Client: A phenylalanine sits in a loop just past a helix of my target, a bacterial dTTP/UTP pyrophosphatase. What does that surface need from a minibinder?

Target: MEEQNYIVLASSSPRRERLLELTGIPFRTVPPGDDPPGREWEDPESFVVHSALGKASRVSELFPDRFVLGADTVVVLDGEILGKPETPEKAASMLRRLSGRSHLVYTGLALVHRALGLERRAVEVTRVWFSPLTEDEIRAYVSTGEPLDKAGAYGIQEKGGVFVERIEGSYTNVVGLPLATLTKMLREEGFIVPGGERGVLYRLRESEYALKGEKYGGDI

Starting binder: METEEQRRQREILKLVFSAILAANALIEEYRKAGDKENARKVKRIRSDLQDIFEDLLELFKDVKFSL

Computed backbone of the complex, before any changes:
Amino acid sequence: MEEQNYIVLASSSPRRERLLELTGIPFRTVPPGDDPPGREWEDPESFVVHSALGKASRVSELFPDRFVLGADTVVVLDGEILGKPETPEKAASMLRRLSGRSHLVYTGLALVHRALGLERRAVEVTRVWFSPLTEDEIRAYVSTGEPLDKAGAYGIQEKGGVFVERIEGSYTNVVGLPLATLTKMLREEGFIVPGGERGVLYRLRESEYALKGEKYGGDI
Amino acid sequence: METEEQRRQREILKLVFSAILAANALIEEYRKAGDKENARKVKRIRSDLQDIFEDLLELFKDVKFSL
């Protein structure tokens, strides 16, 4: 049904679409435009939140009566945000810098509903340890082309996953959408996660007209 | 450099996007005037435009949409 409750994912990332599908929450995807960056002078938490909020806010103009989810993910080493390398030489340089060390992956989430005047924000931070990498391993990986469109020059879900010795935090955060954090944020707004008996109710305000405790249908 | 086909695809996406924004403004004007009937009618039209926009995005996967 086209009027069933759904959220709008403000993203151009196929990885985030696939991750959001795992929740079972109905959604539509609308690209927010390319790379609306956070401000370069901000710390990483502020950077990803402002970027995520910018994406969600832009798309919410098209869908003012829907919850709109924005996200932004960066790799941080020594306080520096590592972007997408875009060239093989830059990818190799980033991998050398990450080799044998830990780094942080930050994802900011923003949930916006323009008609309700709602804005929620969250940040997830995960530490990732790389094994020491040889020049041969770096060269082989870079030759696949995989690192060129990925922050920090690697994808943990992809071939670059062999470089990751361990993580402390959320695996889905490292992929690009921290599902546990997202699910908590959505649950607080009345959405039902997969496996619940309720359908998705549009955010029912207990102080207005919501039927509390209803078990037959969903909420959002 | 985009092709002429890609430019036309981006152009229609921009036109539908603009129509949605115009519908938002018109809905607000009707609400302020107390005209609930026309606000509801334009909301339904906006819903159709949103569906069209989503269909066009799927059809034109290779076109980078940006404003």

Consultant: The starting design has no reliable pose on it. Every structure and binding effect here is computed rather than measured, and may be mistaken.

Client: Tell me plainly whether Asn24Asp, in the binder's first helix, helps or harms.

Consultant: It harms predicted binding. Neither version docks convincingly, so contacts cannot say why.

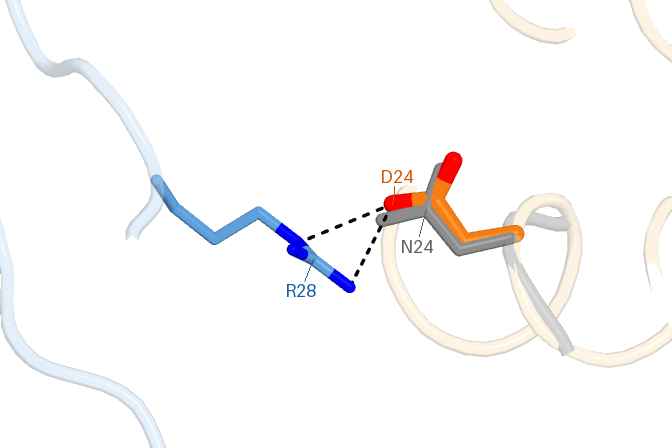
Asn24Asp near target Arg28, with the old binder overlaid on the new pose, the old side chain gray, the new orange and target residues blue. These views use one predicted model apiece and draw its polar contacts as dashes; the description keeps to bonds found in a majority of the models.

Client: My budget covers only improvements. Does Gln50Met, in the second helix, qualify?

Consultant: It doesn't; predicted binding goes down, and the pose remains uncertain. The starting design stays the incumbent.

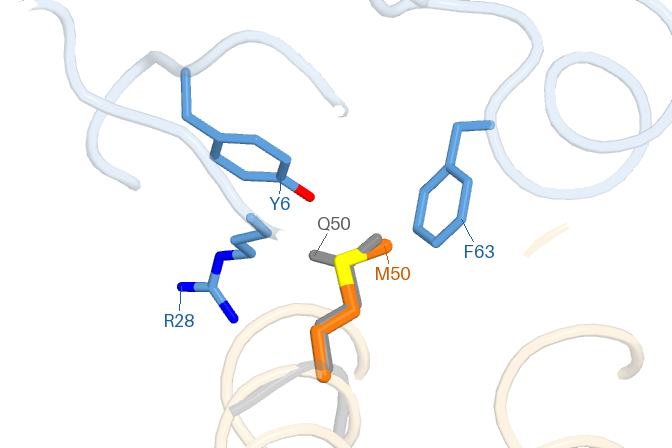
Gln50Met near target Tyr6, Arg28 and Phe63, with the old binder overlaid on the new pose.

Client: Would Glu54Gly, further along that helix, compromise the hold?

Consultant: Unlikely; the modelled hold tightens, making this the incumbent. A pose emerges, with Gly54 grazing target Arg28. Perhaps the glutamate was getting in the way.

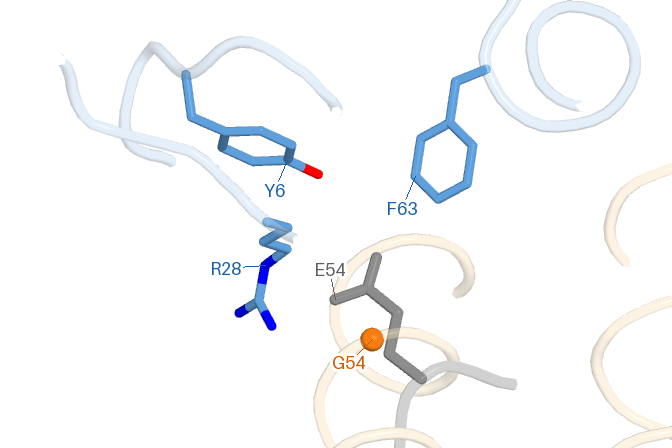
Glu54Gly beside target Tyr6, Arg28 and Phe63.

Client: Gly54Leu replaces that grazing glycine. Is it tighter or looser than the incumbent?

Consultant: Far tighter in the prediction, and it carries forward. Leu54 nestles against target Tyr6, Arg28 and Phe63. Covering that largely aromatic patch probably outweighs the loss of binder Asp51's salt bridge to Arg28.

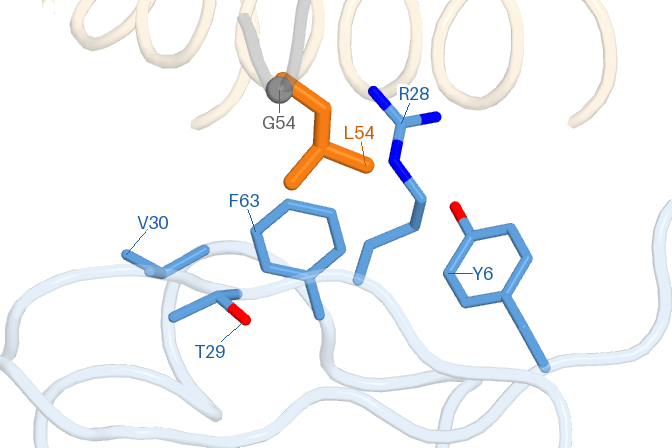
Gly54Leu among target Tyr6, Arg28, Val30 and Phe63.

Client: Binder Ile20 rests on target Leu62, Asp48 has no steady partner, and Glu58 brushes target Arg28. Does Ile20Gln/Asp48Thr/Glu58Phe reduce the hold?

Consultant: Yes, the predicted hold is greatly reduced. Gln20 still meets Leu62, while Thr48 and Phe58 make no lasting contact. A polar amide may suit that leucine poorly, but no swap is isolated.

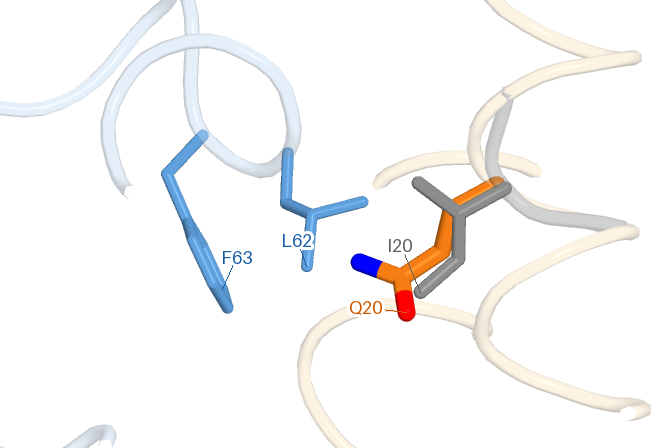
Ile20Gln beside target Leu62 and Phe63.

Client: Ile20Lys/Asp48Glu/Leu54Phe/Leu57Asn changes the unpartnered Asp48, the contacts at Ile20 and Leu54, and Leu57, which lies against target Val30 and Pro31. Does it help or harm?

Consultant: It harms predicted binding severely, leaving no dependable pose. Altering three hydrophobic contacts together plausibly dismantles the interface's core.

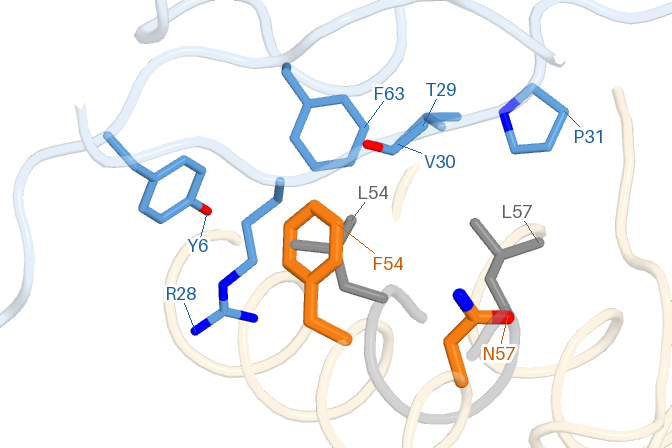
Leu54Phe/Leu57Asn near target Tyr6, Arg28, Val30, Pro31 and Phe63.

Client: Binder Gln50 now touches target Phe63 and hydrogen-bonds to Asp65 and the Leu62 backbone. Does Gln50Met earn my budget on this incumbent?

Consultant: It doesn't; computed binding falls. Methionine keeps the Phe63 contact but lacks the amide for those bonds, the likely cause. Binder Phe53 also leaves Phe63 and binder Leu67 leaves Leu62, though Ser47 gains a hydrogen bond to target Arg66.

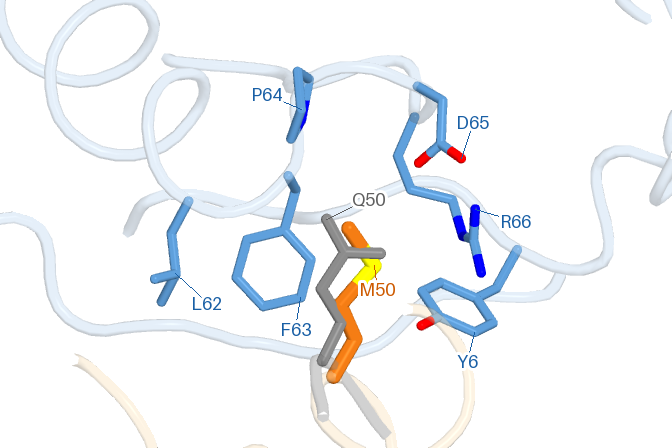
Gln50Met among target Leu62, Phe63, Asp65 and Arg66.

Client: Binder Arg31 leans on Asp219 and Ile220 at the target's tail. Would Arg31Glu compromise the hold?

Consultant: Unlikely; the predicted hold stays about the same, and the incumbent remains. Glu31 lets go of the tail while binder Asn24 picks up target Pro64, so the arginine's contacts seem dispensable.

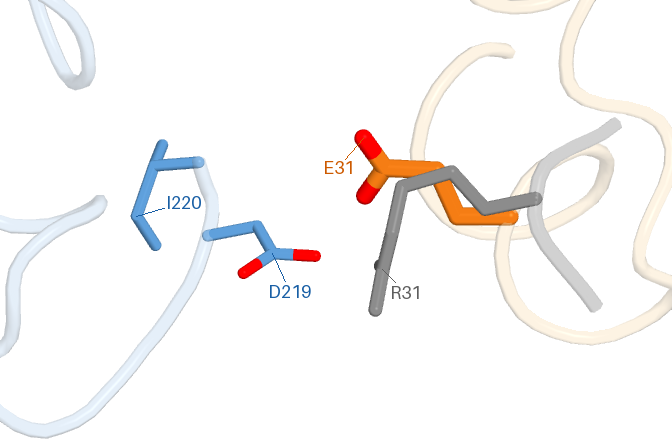
Arg31Glu near target Asp219 and Ile220.

Client: Binder Arg46 lies on target Pro64 and forms a salt bridge with Asp65. Is Arg46Met tighter or looser?

Consultant: Looser, as modelled. Met46 still covers Pro64, but the bridge disappears, along with binder Asn24's hydrogen bond to the target's Glu61 backbone. The positive charge appears to matter beyond packing alone.

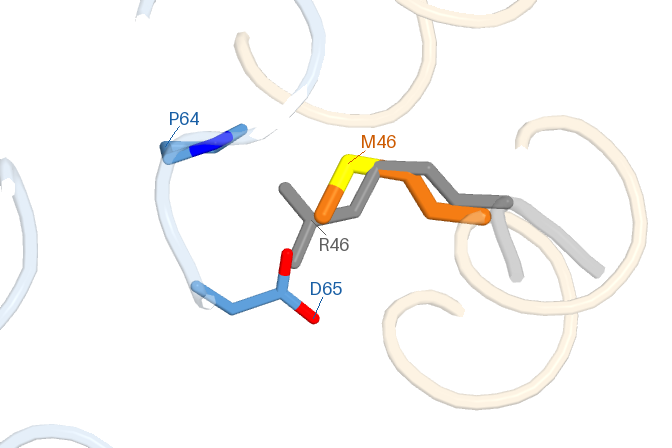
Arg46Met beside target Pro64 and Asp65.

Client: Binder Phe17 touches target Leu62, Leu54 occupies its aromatic patch, and the binder's Glu29 and Asp62 lack steady partners. Does Phe17His/Glu29Tyr/Leu54Pro/Asp62Asn reduce the hold?

Consultant: Yes, the expected hold is reduced. His17 keeps Leu62, and Tyr29 and Asn62 stay unengaged. Pro54 loses target Tyr6 and binder Phe53 loses target Phe63, although Asn24 gains target Pro64. Proline, short and disruptive to helices, is a suspect, but these swaps come together.

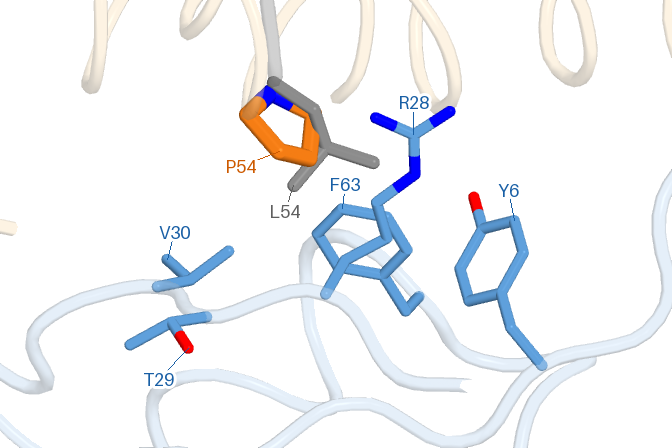
Leu54Pro among target Tyr6, Arg28 and Phe63.

Client: Asn24Lys/Gln50Tyr/Glu58Trp replaces the binder's two amides that bond to the backbone of target Glu61 and Leu62, plus the glutamate skimming Arg28. Plainly, help or harm?

Consultant: Considerable harm is predicted, with no trustworthy pose. Larger side chains may crowd the interface while sacrificing hydrogen bonds, though there are no contacts to confirm that.

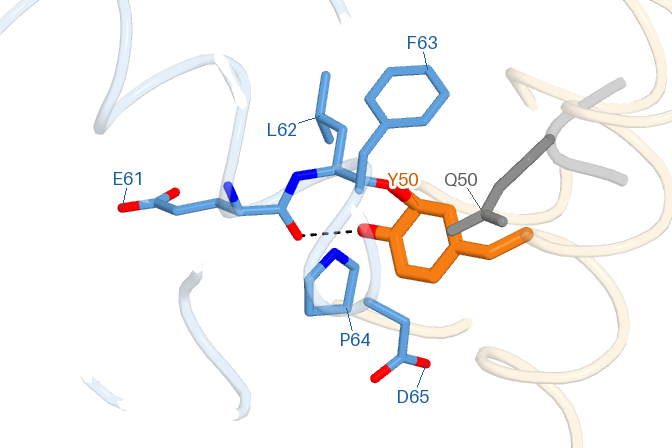
Gln50Tyr near target Glu61, Leu62, Phe63 and Asp65.

Client: Gln50Glu alone alters the amide linking target Leu62 and Asp65. Does it qualify as an improvement?

Consultant: It doesn't; predicted binding drops sharply. Glu50 still touches target Phe63, but both hydrogen bonds vanish and binder Phe53 loses Phe63. Glutamate has nearly glutamine's shape, so the likely trouble is chemical: it cannot donate hydrogen bonds, and it brings negative charge near Asp65.

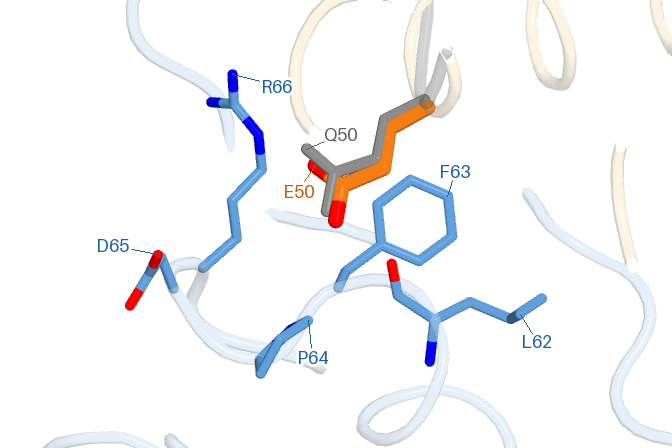
Gln50Glu among target Leu62, Phe63 and Asp65.

Client: Binder Asn24 bonds to target Glu61, Phe53 rests on target Leu62 and Phe63, and Leu67 on target Val59 and Leu62. Would Asn24Phe/Phe53Met/Leu67Tyr compromise the hold?

Consultant: Yes, severely, by prediction. Phe24 reaches target Leu62, Pro64 and Ile220, Tyr67 shifts to target Gly33, Arg58 and the Pro31 backbone, and Ser66 bonds to target Asp34. But Met53 disengages, binder Ile20 and Leu21 leave Leu62, and Arg46 loses its bridge. The new contacts apparently cannot replace the old.

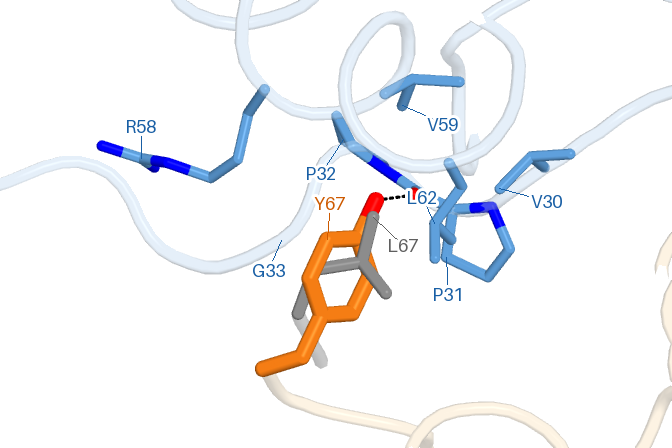
Leu67Tyr near target Pro31, Gly33, Arg58, Val59 and Leu62.

Client: Binder Phe17 meets target Leu62, Lys43 hydrogen-bonds to the target's Gly217 backbone, and Asp51 to target Tyr6. Is Phe17His/Lys43Arg/Asp51Glu tighter or looser?

Consultant: Tighter, as computed, and it becomes the incumbent. His17 retains Leu62, while Arg43 forms a salt bridge and a backbone hydrogen bond with target Asp219. Glu51 keeps its bond to Tyr6, lies against it and bridges to target Arg28. Longer reach may help both charged residues, though credit cannot be divided.

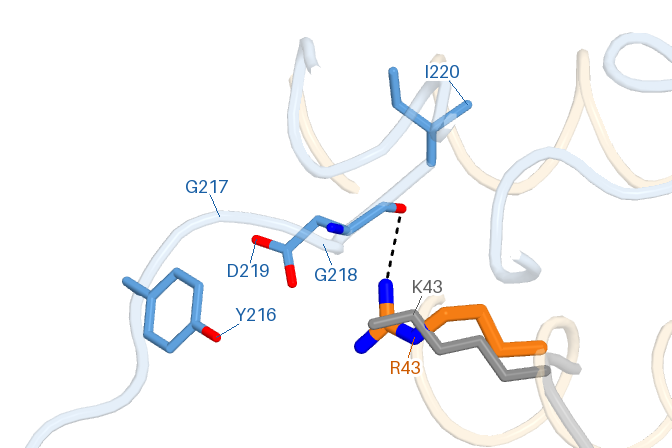
Lys43Arg beside target Gly217 and Asp219.

Client: Binder Ile27 skims target Asp219, Arg31 rests on it, and Gln50 retains its hydrogen bonds. Does Ile27Leu/Arg31Lys/Gln50Leu reduce the hold?

Consultant: Yes, the modelled hold is much weaker. Leu27 and Lys31 lack steady contacts, and Arg43 loses part of its grip on Asp219. Leu50 touches target Leu62 and Phe63 without hydrogen bonds, and binder Phe53 loses Phe63, though Leu67 gains target Val30. The single swaps at position 50 suggest the missing amide contributes.

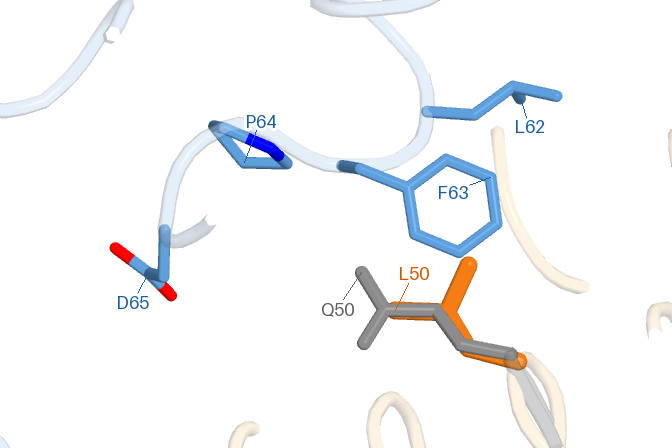
Gln50Leu among target Leu62, Phe63 and Asp65.

Client: Binder Asn24 bonds to target Glu61, Glu28 is unpartnered, Phe65 brushes target Pro31, and Leu67 contacts target Pro32, Val59 and Leu62. Does Asn24Ser/Glu28Lys/Phe65Tyr/Leu67Val qualify for my budget?

Consultant: It qualifies; predicted binding goes up, and the swaps are kept. Val67 fits against target Val30, Val59 and Leu62, and its backbone hydrogen-bonds to Pro31's. Binder Ser66 also meets Pro31, and Glu51 adds a bridge to target Arg66. Ser24 and Tyr65 touch only lightly, Lys28 stays free, and Arg31 and Arg46 lose contacts with the target's tail. The smaller valine may seat the binder's end more snugly, but it is not tested alone.

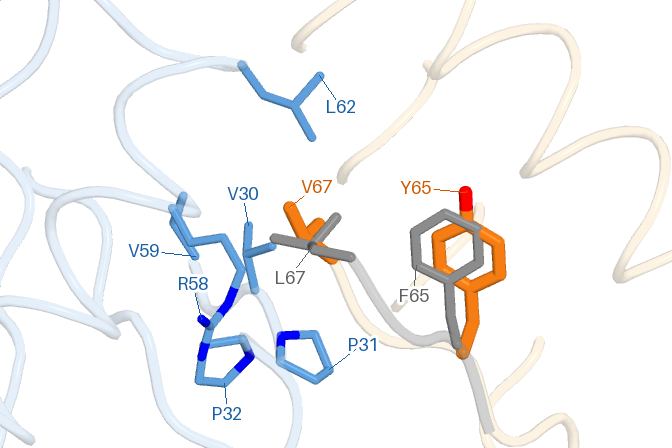
Phe65Tyr/Leu67Val near target Val30, Pro31, Val59 and Leu62.

Client: Which design comes out best overall?

Consultant: That one, predicted to bind far better than the start. It carries Phe17His/Asn24Ser/Glu28Lys/Lys43Arg/Asp51Glu/Glu54Leu/Phe65Tyr/Leu67Val.

Final binder: METEEQRRQREILKLVHSAILAASALIKEYRKAGDKENARKVRRIRSDLQEIFLDLLELFKDVKYSV

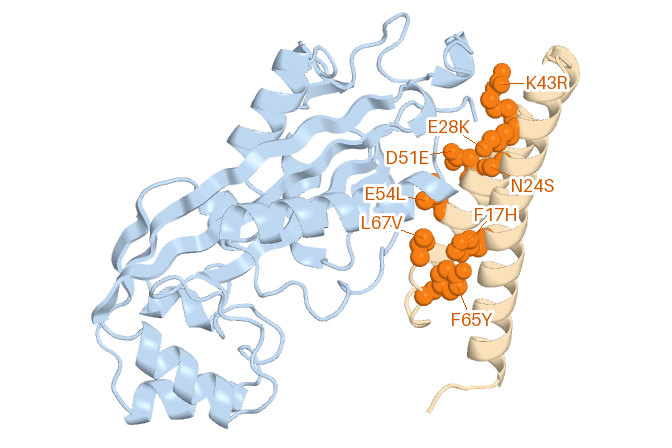
The final complex, with the target pale blue, the binder pale orange and side chains that differ from the start as orange spheres.

Client: What does this target want from a binder?

Consultant: The predictions favor a hydrophobic core with well-matched polar partners. The clearest evidence supports leucine at binder position 54, against target Tyr6, Arg28 and Phe63; glutamine at 50, bonding to target Asp65 and the Leu62 backbone; and arginine at 46, pairing with Asp65.

With less direct support, they favor binder Ile20, Leu21 and Phe53 around target Leu62, Leu57 on target Val30 and Pro31, and a compact hydrophobic residue at 67. Acidic side chains at binder positions 51, 55 and 58 complement target Arg28.

They disfavor trading the amide at 50 for an acid or a hydrophobic group, or removing the charge at 46. Proline or phenylalanine at 54, polar residues at 20 or 57, and tyrosine at 67 also warrant caution, though each appears only alongside other swaps.